Client: A histidine, set between two alanines in a loop, marks the site I am interested in. The target is a bacterial uracil-DNA glycosylase-like protein, and the binder is a 66-residue minibinder.

Target sequence: MGYVNSFEPAVDENSKILILGSMPGVESLRQYQYYAHRRNAFWKIMFELLEEEYTEDYELRLNMALKNSIALWDVIRVCQREGSLDSNIKDEEANDFNVFFNKYQGIRHVFFNGKKAYDIFGKKVGFDFEGIRFTRLGSTSPAHAVKFEKKMNDWAQIARALNE

Starting binder: DLPSNIAWASGERHQYFLSRGQFDEARALIEKVRRAAEAMPDPEDKQYLRMVVESLEDLLEDAEAQ

The predicted pose of the binder on its target:
């Protein structure tokens, strides 16, 4: 199909951590919700790590993330894509992270949800941001064929970073 | 459910083959998962396993590059 645009960031002045995917999947774009695919582990992981009461209400999910100083965004601003897999992304153009980090200076740690996000960020943006740490995590995507417990163990780094 | 069990078992076996450098075995496993995906009657399950196949292919490509 044609070009698709990613979402506005979910962020505020209290954010300490930024979680970046590469680009929203097809179901996420359809619903205009971060990590909307029913098999995506992201929200289940967040509620478990943050010890919050599970809900399917998207506005409450976003509020829960922001309350816990977690911002959400994606690396890619616009691209061409067929389907929902990261391997089908073409002609990608990254978001402007210089402007973003200057605006949200509380963010000191960036976590990548998957290798593709990390690789595209490195290629299109680079890691030359003084005082910001960058950590790659295993993808929460259902295509990442590991059991939930293994994804949880990898993502436990988020909770530790929040307590720093 | 059946597609999730296939995905998890395949992912575990795939990692085993990659860790041992058994790349021909990893390729054969990917083809088994691909055949399972095409055999799924439910389109959502079929697409799910196709996504898993692409992920396994990416992992194999990365492992071979090391």
């Amino acid at each position: 199909m044609g070009y698709v645009n990613s979402f506005e960031p979910a962020v505020d002045e209290n954010s300490k951590i930024l979680i970046l995917g590469s680009m929203p999947g097809v179901e996420s774009l359809r619903q205009y919700q971060y990590y909307a695919h029913r098999r995506n582990a992201f929200w289940k992981i967040m509620f478990e790590l943050l010890e919050e009461e599970y809900t399917e209400d998207y506005e409450l999910r976003l509020n829960m993330a922001l309350k816990n100083s977690i911002a959400l965004w994606d690396v890619i601003r616009v691209c061409q894509r067929e389907g929902s897999l990261d391997s089908n992304i073409k002609d990608e153009e990254a978001n402007d992270f210089n402007v973003f980090f200057n605006k949200y200076q509380g963010i000191r740690h960036v976590f990548f949800n998957g290798k593709k996000a990390y690789d595209i960020f490195g290629k299109k943006v680079g890691f030359d941001f003084e005082g910001i740490r960058f950590t790659r995590l295993g993808s929460t995507s259902p295509a990442h064929a590991v059991k939930f417990e293994k994804k949880m163990n990898d993502w436990a780094q988020i909770a530790r970073a929040l307590n720093e | 459910d059946l597609p999730s069990n296939i995905a998890w078992a395949s992912g575990e076996r795939h990692q085993y083959f990659l860790s041992r450098g058994q790349f021909d075995e990893a390729r054969a496993l990917i083809e088994k998962v691909r055949r399972a995906a095409e055999a799924m009657p439910d389109p959502e399950d079929k697409q799910y396993l196709r996504m898993v196949v692409e992920s396994l292919e990416d992992l194999l490509e990365d492992a071979e590059a090391q």

How do they meet?

Consultant: All structures and outcomes here are computed predictions, so real binding may differ. That histidine is H144, in the target's P142–K147 loop. From binder helix 1, W8 rests against target V146 and K147. From helix 3, Y48 lies on target R39 and P142, M51 on target L85 and A143, and D62 pairs with target K115. Binder D1 and S4 make polar contacts with target R39.

Client: With that as the working design, what do E44W, D45W and S55Y do?

Consultant: Predicted binding is reduced. On helix 3, E44 and D45 form salt bridges with target R38 and R39, while S55 hydrogen-bonds to the backbone of target A143. The aromatic version has no reliable placement. Lost charge pairing or added bulk could be responsible.

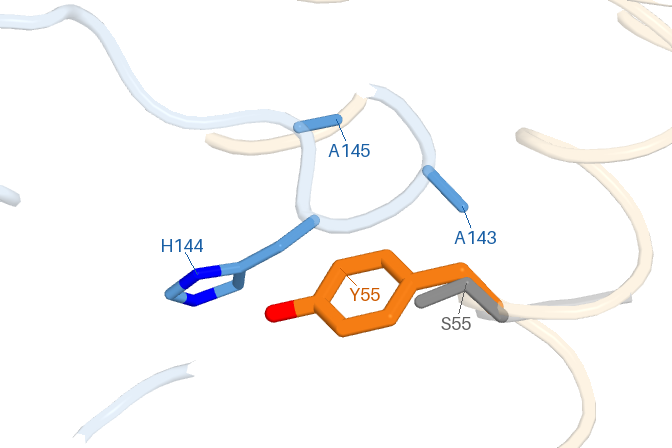
S55Y laid onto the earlier pose near target A143, H144 and A145, with the old side chain gray, the new one orange and target residues blue. Each close-up shows one of several predicted models, with close polar atoms joined by dashes; the text follows the consensus of the predictions, so the two can differ.

Client: What about W8R, V52L and S55E?

Consultant: This design is inferior by the score. It gives up the tryptophan ring against target V146 and K147, enlarges V52 at the edge of the loop, and puts a charge where S55 meets target A143. No dependable complex emerges to separate those effects.

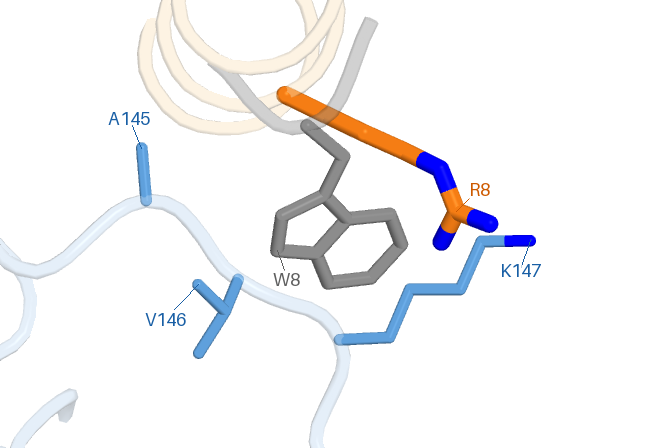
W8R beside target A145, V146 and K147.

Client: And A7M, Y48F and E54Y?

Consultant: Predicted binding is essentially unchanged, so the working design stays. The binder shifts: M7 reaches target A143 and A145, residue 48 leaves target R39 and P142 for A143, and residue 54 trades target L85 and S87 for K116. The salt bridges from binder E44 and D45 disappear, as does the S55 hydrogen bond, so new packing may simply offset lost polar contacts.

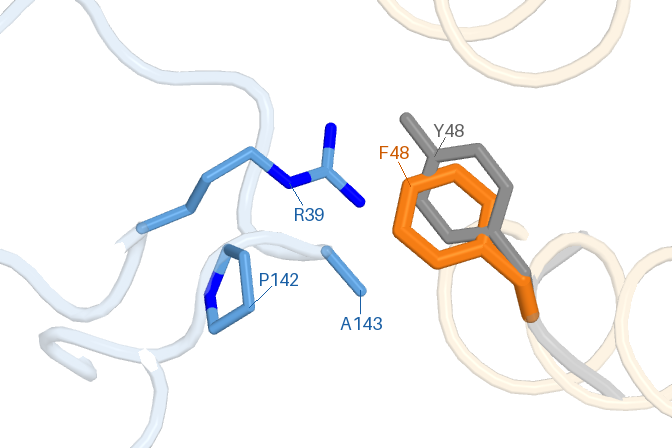
Y48F near target R39, P142 and A143, with the old binder laid onto the new pose.

Client: How do A7F and G11T fare?

Consultant: This is expected to be a stronger binder, and it becomes the working design. On helix 1, A7 and G11 only graze target A145. Now F7 covers target A143 through A145, and T11 meets target A145 and V146. The pose shifts, letting binder Y48 hydrogen-bond to the backbone of target P142, while D1 and S4 release target R39. Fuller coverage of the loop probably helps, though this pair alone cannot apportion the credit.

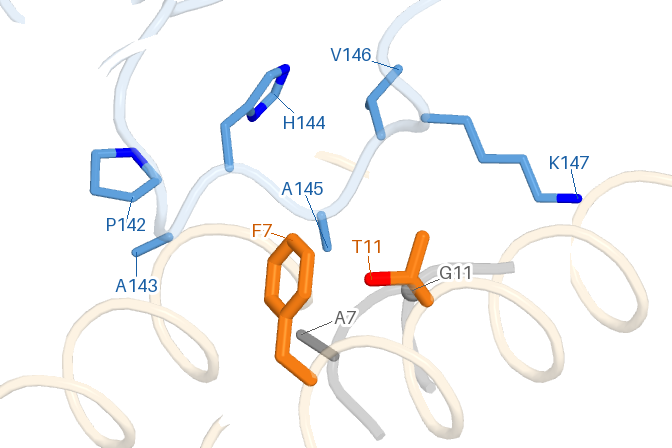
A7F and G11T along target P142 through K147.

Client: From there, what happens with F7L, D58K and E61D?

Consultant: Predicted binding is sharply reduced, with no trustworthy pose. Leucine removes the F7 ring from the loop. Binder D58 lies against target K115, so a lysine there could be repelled, and E61D shortens another acid near the same target lysine.

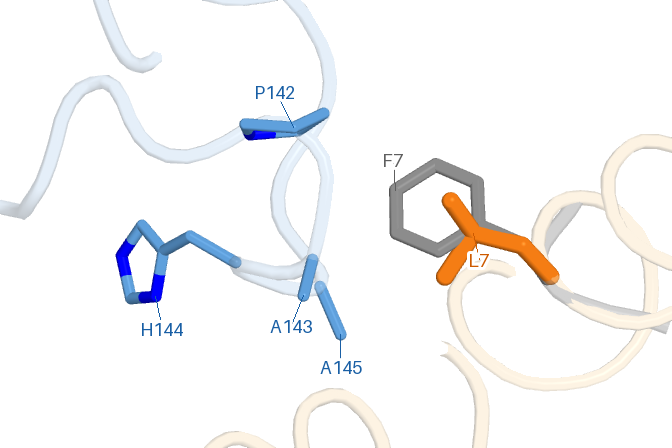
F7L laid onto the earlier pose, with target P142 through A145.

Client: Suppose the substitutions are M51W and E54Y.

Consultant: The result is far inferior by the score. Flexible M51 fits against target L85 and A143, while E54 skims target L85 through S87. Two rigid rings may be hard to accommodate on this part of helix 3, but the variant's placement is too uncertain to confirm that.

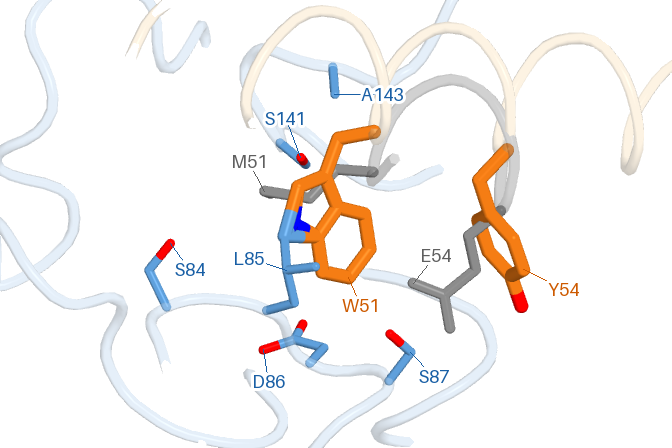
M51W and E54Y near target L85, D86, S87 and A143.

Client: What about S4Y, Y48F and L59M?

Consultant: A much weaker binder is expected, and it finds no settled position. In the working design, S4 has no lasting contact and L59 lies across target H144 through V146. Y48F removes the hydroxyl that presumably bonds to the backbone of target P142, but either accompanying substitution could also matter.

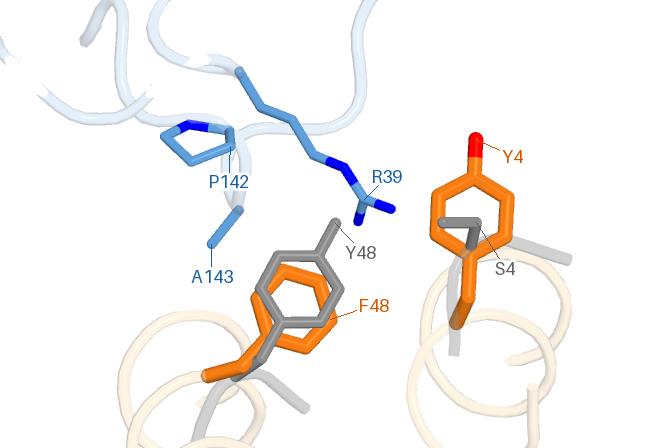
Y48F and S4Y with target R39, P142 and A143.

Client: And F7Y, Q15R and L59A?

Consultant: Predicted binding is greatly reduced. F7Y adds a polar group against the loop, L59A removes most of a side chain covering it, and Q15R brings positive charge near target K147. Each is a plausible cost, although there is no credible pose to inspect.

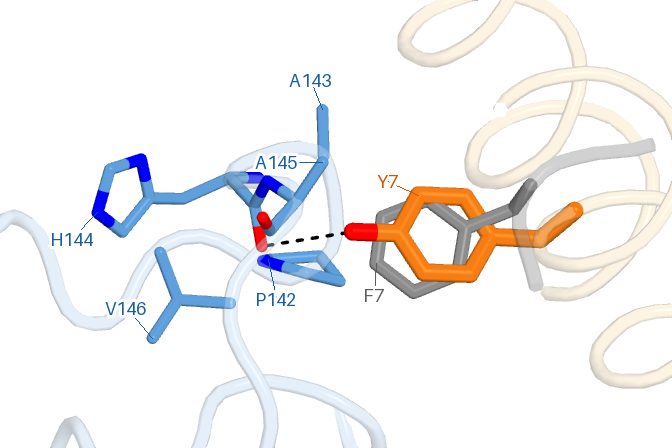
F7Y beside target P142 through V146.

Client: How does a design with F7T, Y48F and S55Q compare?

Consultant: By the score it is far inferior, and its contacts are unresolved. In the working design, S55 hydrogen-bonds to target H144 and the backbone of A145. Glutamine may be too long for that arrangement, and the F7 ring and Y48 hydroxyl are lost as well.

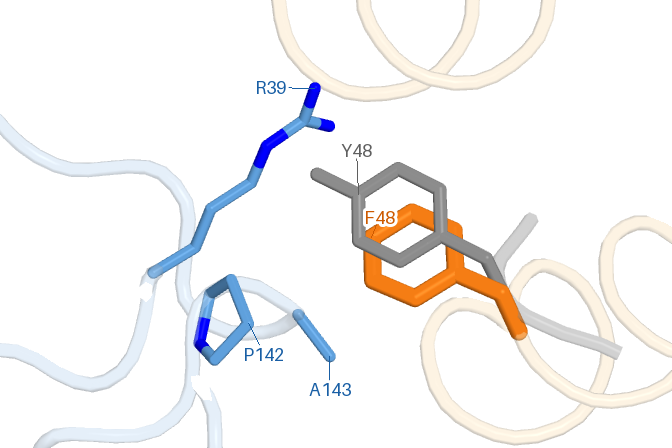
Y48F among target R39, P142 and A143.

Client: What if only S4Y and L59M are made?

Consultant: Predicted binding is again heavily reduced, with no convincing complex, so the loss does not require Y48F. In this background, either a ring at the otherwise idle position 4, a longer side chain against target H144 through V146, or their combination appears to fit poorly.

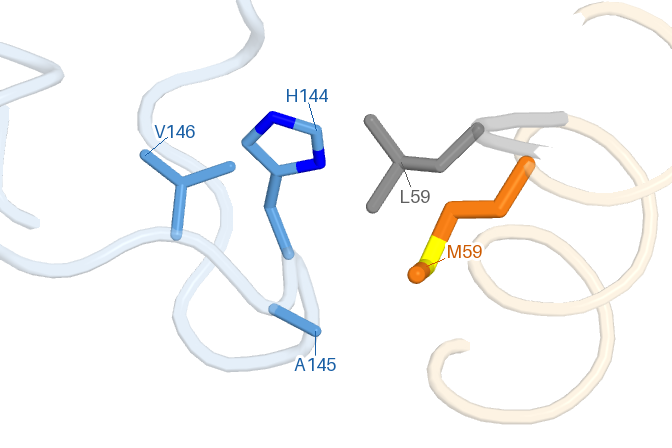
L59M next to target H144, A145 and V146.

Client: What do F7Y, M51I and D58E give?

Consultant: They are expected to give a far weaker binder. M51I places a branched side chain where methionine meets target L85 and A143, and D58E lengthens the acid beside target K115. F7Y again adds a hydroxyl at the loop. With the pose uncertain, the contacts do not explain why such modest changes cost so much.

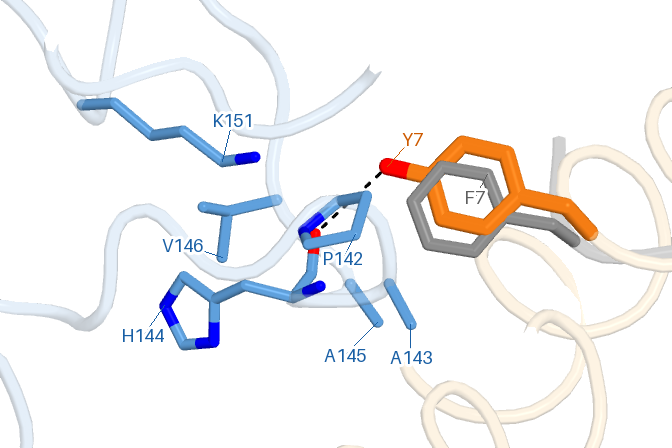
F7Y with target P142 through V146 and K151.

Client: And E12Q with S55E?

Consultant: That pair is far inferior by the score, and the binder cannot be placed reliably. E12Q removes the helix 1 charge that pairs with target K147. S55E replaces the small hydrogen-bonding partner of target H144 and A145 with a longer acid. Either might unsettle the interface.

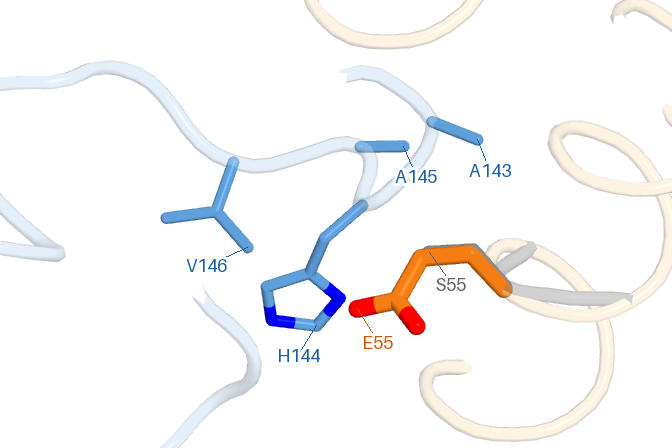
S55E laid onto the earlier pose, beside target A143 through V146.

Client: What about T11S with S55E?

Consultant: Predicted binding holds about level, and neither substitution is kept. S11 only brushes target A145, while E55 sits against target A143 in place of serine's hydrogen bonds. The binder shifts, and its D1 and S4 regain target R39. Glutamate is therefore tolerated at 55 in some settings, perhaps because a smaller residue 11 permits repositioning.

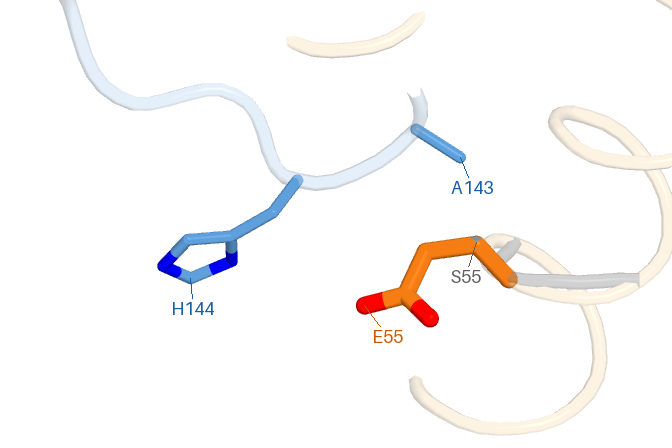
S55E near target A143 and H144, with the old binder laid onto the new pose.

Client: How about V52F, E54K and E61Y?

Consultant: A much weaker binder is predicted, without a well-defined pose. V52 sits directly against target A143, where phenylalanine may lack room. The other substitutions reverse a charge near target L85 through S87 and remove an acid near target K115, so crowding is only one possibility.

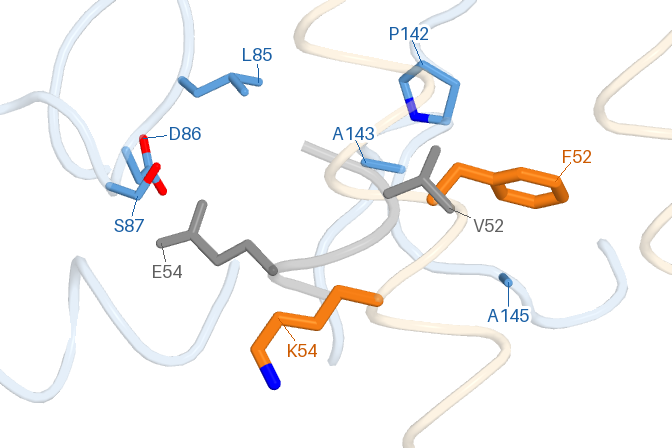
V52F and E54K with target L85 through S87, P142, A143 and A145.

Client: What happens with S4Y, F7A and L59M?

Consultant: Predicted binding is greatly improved, and this becomes the working design. Y4 now lies against target R39, a natural partner for an aromatic ring because of its flat charged group. A7 barely reaches target A145, and M59 concentrates on target H144, where leucine spans H144 through V146. Binder D1 regains its salt bridge to target R39 and W8 settles on target V146 and K147, although S55 and L56 lose their hold on target A145.

S4Y and L59M score poorly with F7 present, so F7A makes the difference between those designs. Removing the ring probably lets the other side chains seat properly.

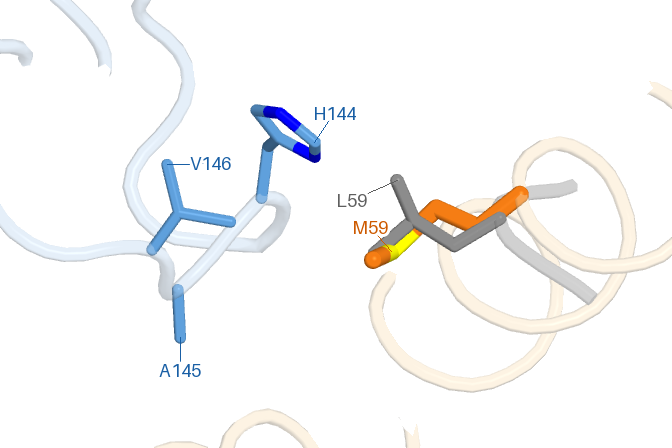
L59M alongside target H144, A145 and V146.

Client: From that design, what do Y4S and T11G do?

Consultant: The design becomes far inferior by the score. S4 hydrogen-bonds to target R39 but offers no broad ring surface. G11 retains only a glancing contact with target A145, where threonine covers A145 and V146. This suggests that helix 1 packing matters, without showing which position matters more.

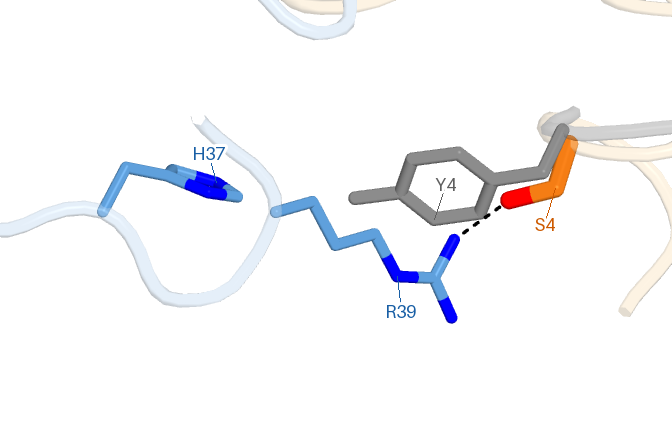
Y4S near target H37 and R39.

Client: And Y48R, V52S and D62A?

Consultant: Predicted binding is strongly reduced. Y48 loses its contacts with target P142 and A143, and the arginine lands near target R39, where repulsion is likely. S52 exchanges nonpolar contact with target A143 for a backbone hydrogen bond. A62 cannot keep the salt bridge that D62 makes with target R136 in the working design.

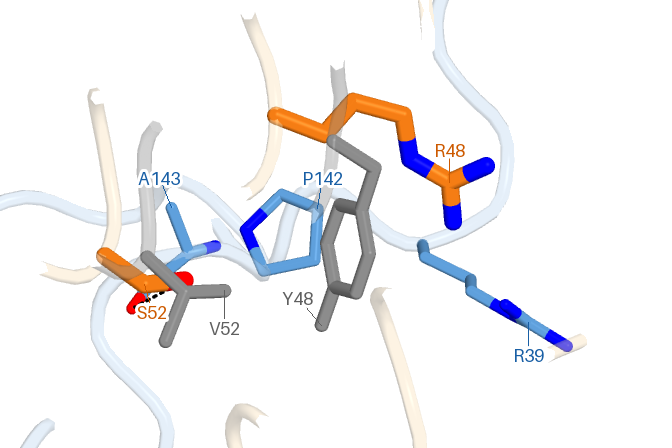
Y48R and V52S with target R39, P142 and A143.

Client: What about Q15M, Q47M and S55A?

Consultant: The score is about the same, so the working design stands. M15 rests on target V146 and M47 on target S84 and L85, where the glutamines hardly engage. A55 gives up the hydrogen bond to target H144, and binder D1 and M59 lose contacts too. The gains and losses may cancel.

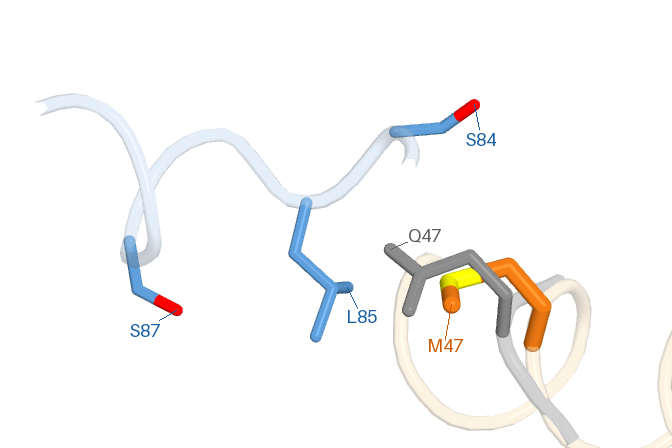
Q47M beside target S84, L85 and S87.

Client: And Y48N with M59F?

Consultant: This is expected to be a much weaker binder. N48 makes no stable contact, giving up tyrosine's packing on target P142 and A143 and its backbone hydrogen bond. F59 still meets target H144, which makes position 48 the likelier cause, although the two are not separated.

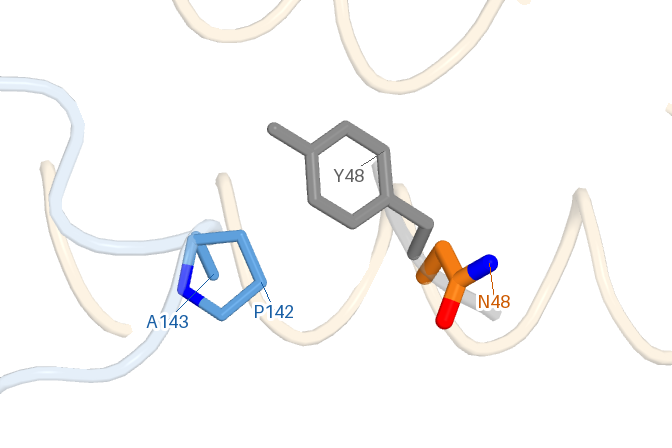
Y48N next to target P142 and A143.

Client: Which design ranks highest overall?

Consultant: The working design, which differs from the start by S4Y, G11T and L59M. It is far superior to the start by the score, and its interface is predicted with confidence.

Final sequence: DLPYNIAWASTERHQYFLSRGQFDEARALIEKVRRAAEAMPDPEDKQYLRMVVESLEDMLEDAEAQ

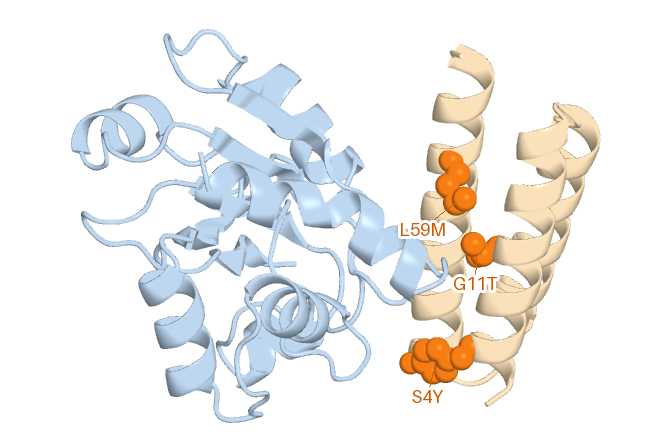
The whole final complex, with the target pale blue, the binder pale orange and side chains that differ from the start as orange spheres.

Client: So what does this target want from a binder?

Consultant: The predictions favor close packing along the target's P142–K147 loop from two helices. On binder helix 1, that means an aromatic Y4 against target R39, a broad W8 against target V146 and K147, and a compact T11 against target A145 and V146. Position 7 is best kept small when Y4 and M59 are present.

On helix 3, Y48 supplies both a ring and a hydrogen bond at target P142. Nonpolar M51 and V52 cover target A143, and flexible M59 meets target H144. Binder S55 also bonds to that histidine, though it can be replaced in some combinations. Acids line the edges, with binder D1 at target R39, D58 and E61 at target K115, and D62 at target R136.

The predictions disfavor designs that put positive charge near those basic residues, large rings at binder positions 51 or 52, or a nonaromatic residue at 48, though these lessons come from grouped substitutions. The clearest thing to avoid is F7 together with Y4 and M59.